The target was the Ternary complex factor MIP1 leucine-zipper domain-containing protein from Brassicaceae.

Target sequence: MDLDMIAANLETIEDRLQELEEEKRDSEHALGRLLQHPPALYPELVGQQMQELRNRIRRLEQRISGLLRAKEALIVSGASRVALAFNRDPPGN

Starting nanobody, numbered sequentially along the chain: QVQLVESGGGLVQPGGSLRLSCAASGFTFSLYTMAWFRQAPGKEREGVSWLRISDGTTTYVDSVKDRFTISRHNANNTVYLQMNMLKPEDTAIYYCAAVDQRLDIGLPDVVDYWGQGTQVTVSS

All structures and binding effects described here were computed, not measured in a laboratory.

In trial 1, the I105L variant was predicted to engage the target less strongly than the starting design did. In the binder's CDR3 loop, I105 had rested against target M1. Leucine has the same size but branches differently, and the variant could not be placed reliably on the target, so the cause remained unclear.

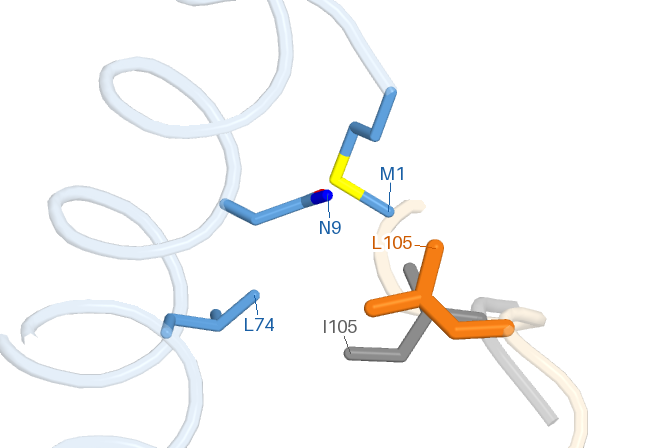
I105L near target M1, N9 and L74, with the old side chain gray, the new one orange and target residues blue. Here and below, any dashes link polar atoms that lie close in one sampled model; the text counts only contacts that most of the models share.

With D109Y applied in trial 2, predicted binding was reduced relative to the start. D109 in CDR3 had lain against target G66 and formed a salt bridge with target R69. No dependable pose emerged for the variant, but replacing a small acid with a neutral ring plausibly cost that charge pairing.

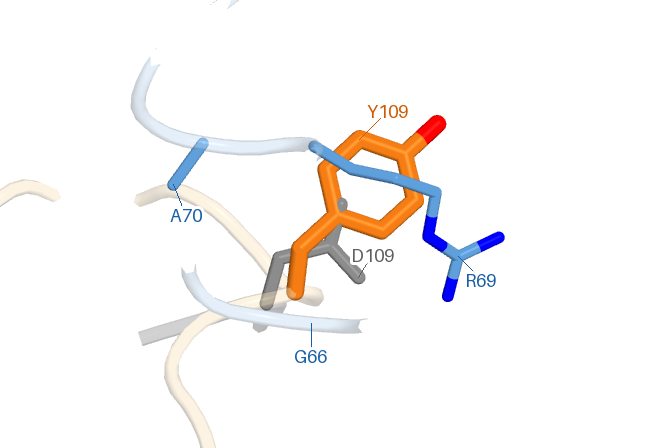
D109Y beside target G66, R69 and A70.

Changed by Y113F in trial 3, the binder was expected to bind more strongly, and this became the best design so far. Either ring at this CDR3 position leaned on target R63. Elsewhere, binder D104 gained contact with target M5 and a backbone hydrogen bond to target N9, while binder L103 left target I13. The local contacts did not explain why removing the hydroxyl helped.

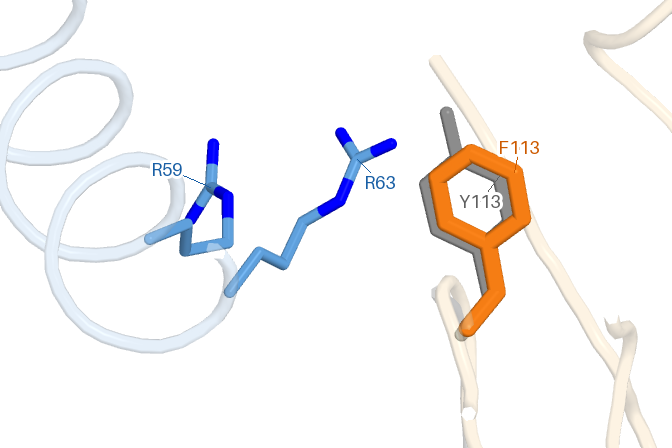
Y113F beside target R59 and R63.

Put simply, R102Y in trial 4 made the modelled binder stick far less tightly than the best design so far. R102 in CDR3 had touched target T12, whereas tyrosine met target R16 in a shifted pose. Binder D100 gained a salt bridge with target R63, but binder D104 lost its hold on target M5 and N9. The ring may have drawn the loop into a poorer position.

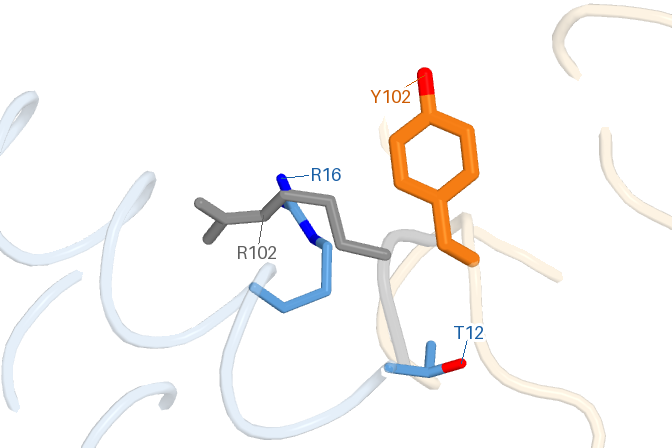
R102Y with target T12 and R16, the old binder superimposed on the new pose.

In trial 5, D104T/G106N probably left the binder binding more tightly, by the prediction, and both CDR3 changes were carried forward with Y113F. T104 gave up target M5, kept the backbone hydrogen bond to target N9 and added a side-chain bond to it. It also paired backbones with target L84 and touched target F86. Where G106 had lacked a steady partner, N106 paired backbones with target V82 and lay against L84.

The pose shifted, bringing binder T33 onto target F86 and binder W50 onto target L84 and F86. Recruiting this target loop likely explained the gain, though neither change could be credited alone.

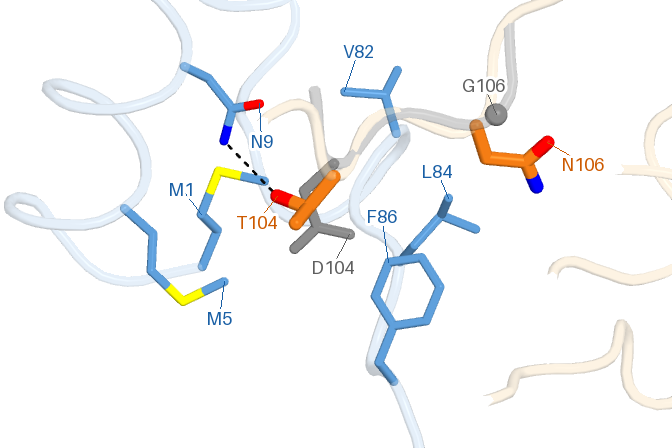
D104T/G106N with target M5, N9, V82, L84 and F86, the old binder superimposed on the new pose.

Trial 6 tested Y32I: a predicted wash, and it was not kept. Y32 in CDR1 had initially hydrogen-bonded to target R16, but by now only grazed it. Isoleucine made no lasting contact, suggesting that the position contributed little in this pose.

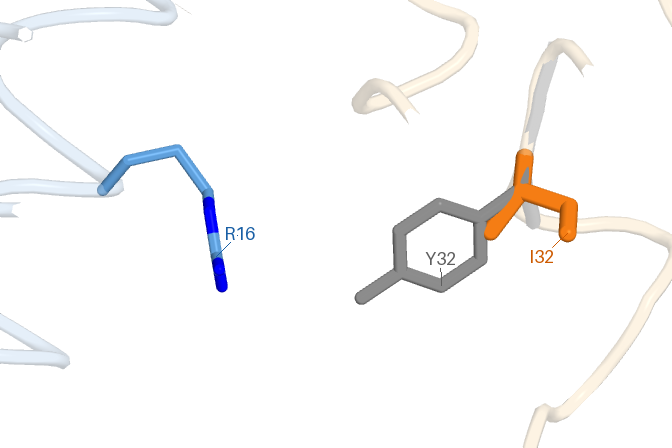
Y32I near target R16.

The T104L variant of trial 7 engaged the target less strongly in the model than the best design so far did. Leucine retained the backbone hydrogen bond to target N9, but lost the side-chain bond, the pairing with target L84 and the contact with target F86. Binder T33 and W50 also left that loop as the pose shifted. Threonine's small size and hydroxyl apparently suited this spot between helix and loop.

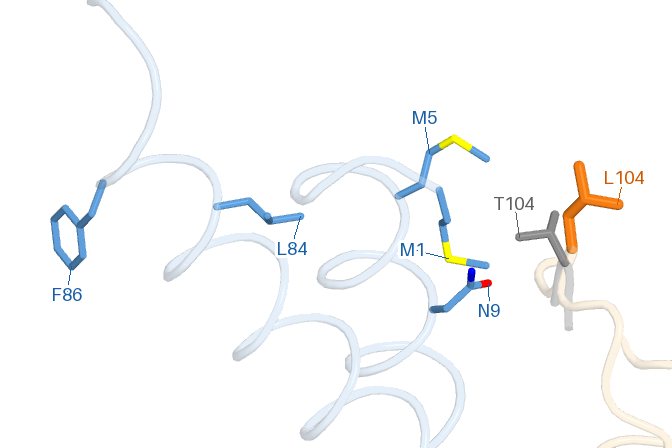
T104L among target M1, M5, N9, L84 and F86.

With I53T/I105L/P108A applied in trial 8, computed binding was enhanced, and all three changes joined the best design so far. Neither position 53 in CDR2 nor 108 in CDR3 had a steady target contact before or after. I105 had touched target N9 and V82, while L105 reached target M1, N9 and L74. In the shifted pose, binder W50, T59 and the T104 backbone engaged target A85, and contacts with target N87 lapsed.

I105L alone had fared worse in trial 1. Either its effect depended on the surrounding design, or the accompanying changes outweighed it.

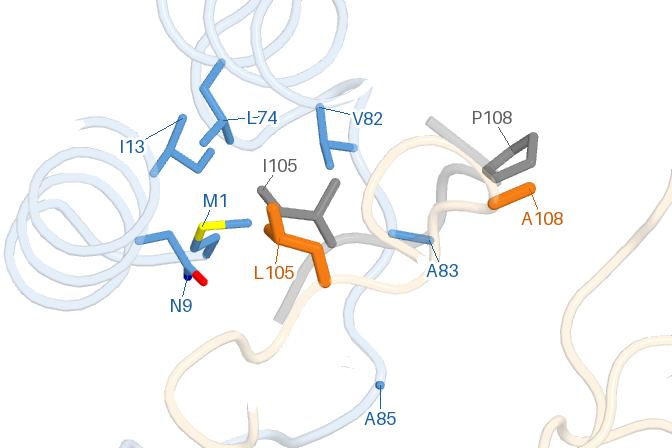
I105L and P108A with target M1, N9, L74, V82 and A85.

Given D100N in trial 9, the binder was expected to bind far less strongly. D100 in CDR3 had formed a salt bridge with target R16, but asparagine only brushed target T12 and R16. The pose moved, and binder T33, W50 and T59 lost contacts with the target loop. Since the two side chains are nearly the same shape, the missing negative charge was the likely cause.

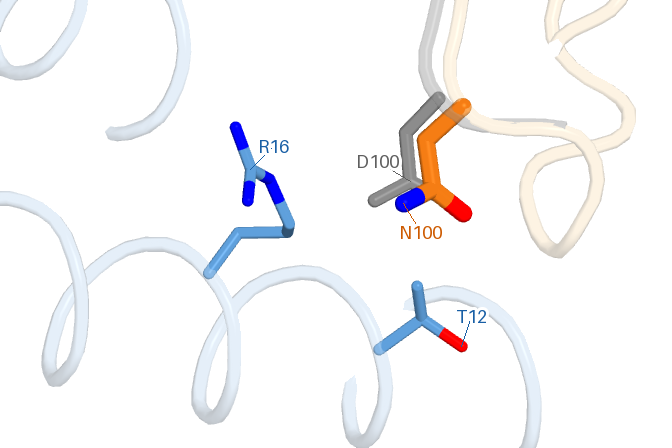
D100N beside target T12 and R16.

In short, T104F/D112Q in trial 10 made the binder stick far less tightly in the prediction. T104 had hydrogen-bonded to target N9, A85 and F86, and D112, also in CDR3, had formed salt bridges with target R16 and R63. The variant had no reliable placement. Losing the hydroxyl, adding bulk or removing the charge could each have contributed.

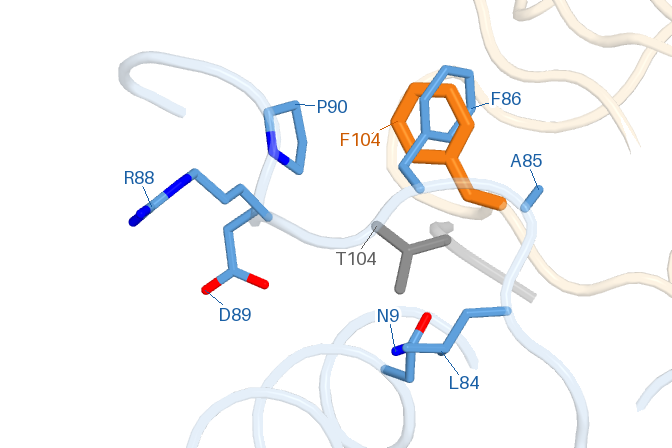
T104F with target N9, L84, A85 and F86, the variant superimposed on the earlier design's pose.

Trial 11 introduced D112W, which was predicted to leave the binder binding far less tightly. The salt bridges to target R16 and R63 disappeared, and tryptophan settled against target I75, V76 and A79 in a different pose. A bulky neutral ring seemed a poor substitute for an acid serving neighbouring arginines.

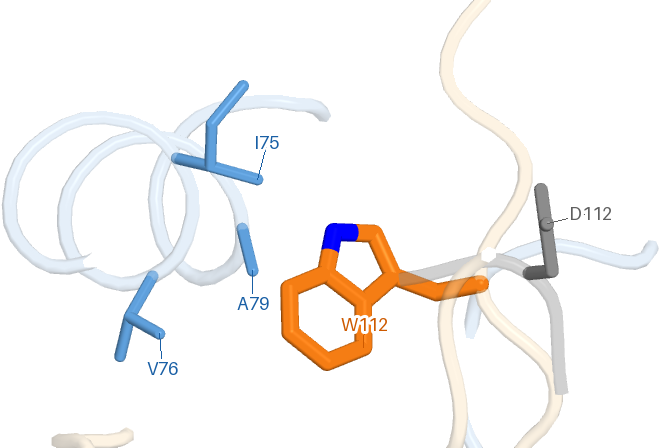
D112W with target I75, V76 and A79, the old binder superimposed on the new pose.

Trial 12 tested T33M/N106V: a predicted impairment. T33 in CDR1 had touched target F86, while N106 had paired backbones with target A83 and lain along A83, L84 and A85. Neither replacement held a steady contact. The pose shifted and binder W50 and R52 lost target F86, which a new salt bridge from binder R102 to target E19 evidently did not offset. The trial could not separate the two changes.

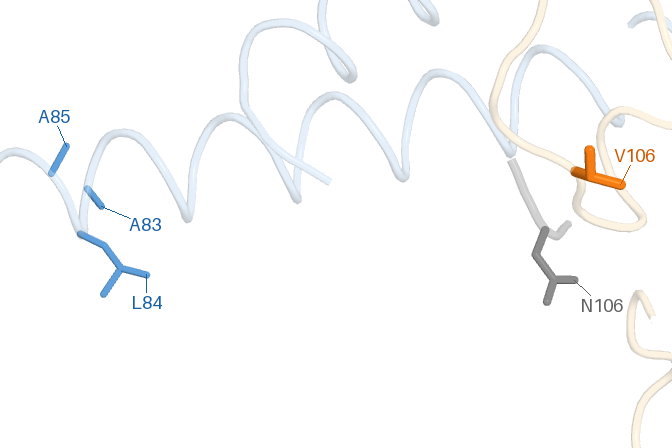
N106V beside target A83, L84 and A85.

In trial 13, the Q101L variant was computed to engage the target less strongly than the best design so far did. Q101 in CDR3 had only skimmed target P90, and leucine found no regular partner. However, binder W50 moved from target A85 to L84, and binder T104 lost its backbone pairing with target A85 and F86. The cost therefore seemed indirect, arising from how the target loop lay.

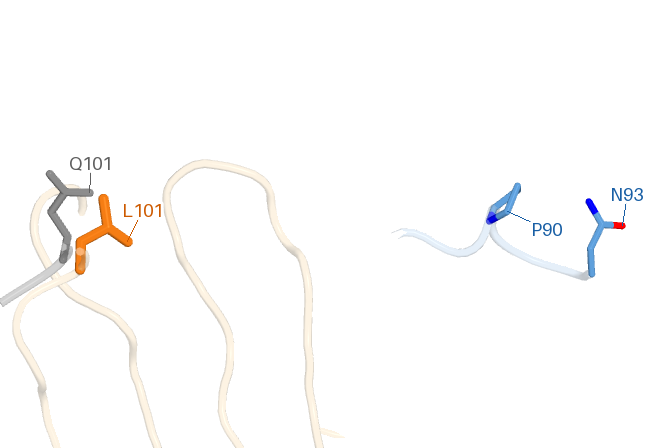
Q101L near target P90 and N93.

With R52S/T104F applied in trial 14, modelled binding was reduced. The long R52 side chain in CDR2 had rested on target F86 and P90, and serine reached neither. F104 touched target M5 and F86 and kept its backbone bond to target N9, but lacked threonine's other hydrogen bonds. This resembled the loss with T104L, although R52S may have shared the responsibility.

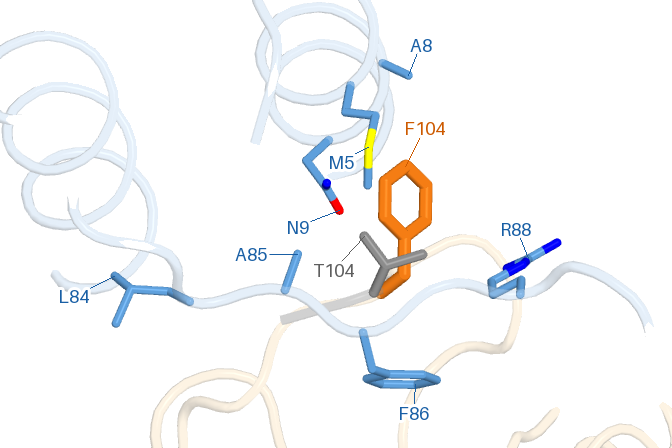
T104F among target M5, N9, A85 and F86.

Altered by L103F/L107F/F113W in trial 15, the binder was expected to bind less strongly. Within CDR3, F103 kept target T12 and traded target N9 for I13, R16 and L67. F107 kept target A70 but lost target V82, and W113 touched target R59 as well as R63. The pose shifted, taking binder T33 and W50 off target F86. Together, the larger rings appeared to gain helix contacts at the target loop's expense.

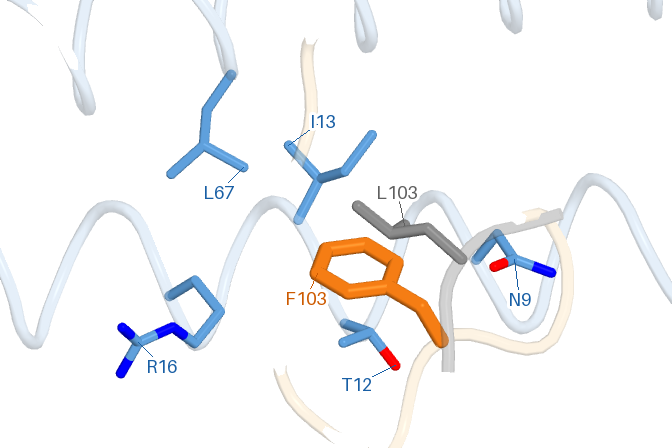
L103F with target N9, T12, I13, R16 and L67.

Simply put, N106I in trial 16 made the modelled binder stick less tightly. Isoleucine lost asparagine's contacts along target A83 to A85, including the backbone hydrogen bond, and binder T33 and W50 again slipped off the target loop. Valine had lost the same contacts in trial 12, suggesting that a hydrophobic, beta-branched side chain here hindered backbone pairing.

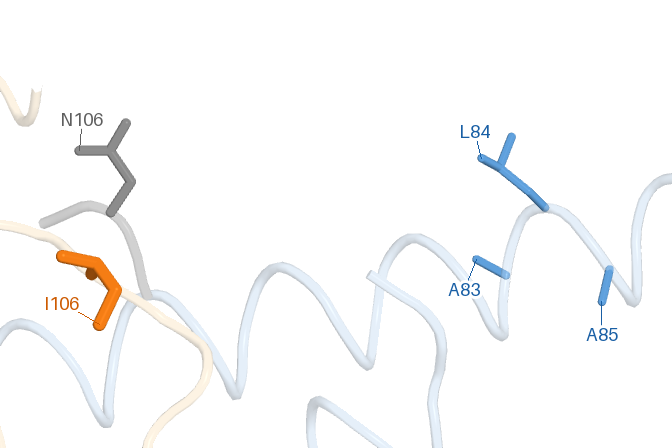
N106I beside target A83, L84 and A85.

In trial 17, F113Y was predicted to leave the binder binding about as tightly, and F113 was retained. Both rings lay against target R63. Because this reversed trial 3 without a clear cost, phenylalanine's earlier advantage may have faded once the target loop was engaged.

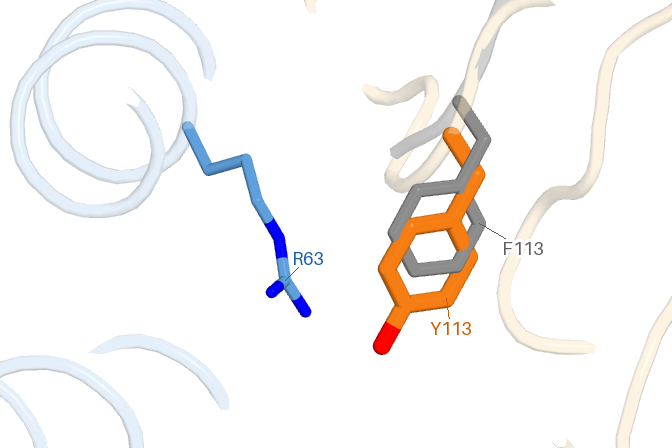
F113Y beside target R63.

The best design overall came from trial 8 and carried I53T/D104T/I105L/G106N/P108A/Y113F. It was predicted to bind far better than the start, with a confidently modelled interface.

Final sequence: QVQLVESGGGLVQPGGSLRLSCAASGFTFSLYTMAWFRQAPGKEREGVSWLRTSDGTTTYVDSVKDRFTISRHNANNTVYLQMNMLKPEDTAIYYCAAVDQRLTLNLADVVDFWGQGTQVTVSS

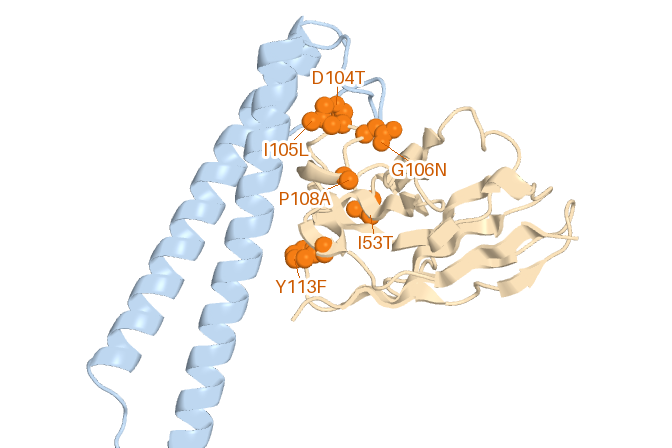
The final complex, with the target pale blue, the binder pale orange and side chains differing from the start as orange spheres.

The predictions favored a binder that held both the target's helices and its loop from V82 to P91. Against the helices, they favored acids at binder positions 100, 109 and 112, facing target R16, R69 and R63. Around these, binder R102 rested on target T12, aliphatic L103, L105, L107 and V110 supplied packing, and phenylalanine or tyrosine at 113 covered target R63. Against the loop, they favored small polar T104 and N106 in the binder for backbone pairing, with T104 also bonding to target N9, while binder T33, W50, R52, T57 and T59 gathered around target F86.

They disfavored removing those acids, or placing tyrosine at binder position 102, leucine at 101, a large hydrophobic residue at 104, a branched hydrophobic one at 106, or larger rings at 103, 107 and 113 together. New contacts elsewhere generally did not make up for a looser predicted hold on the target loop.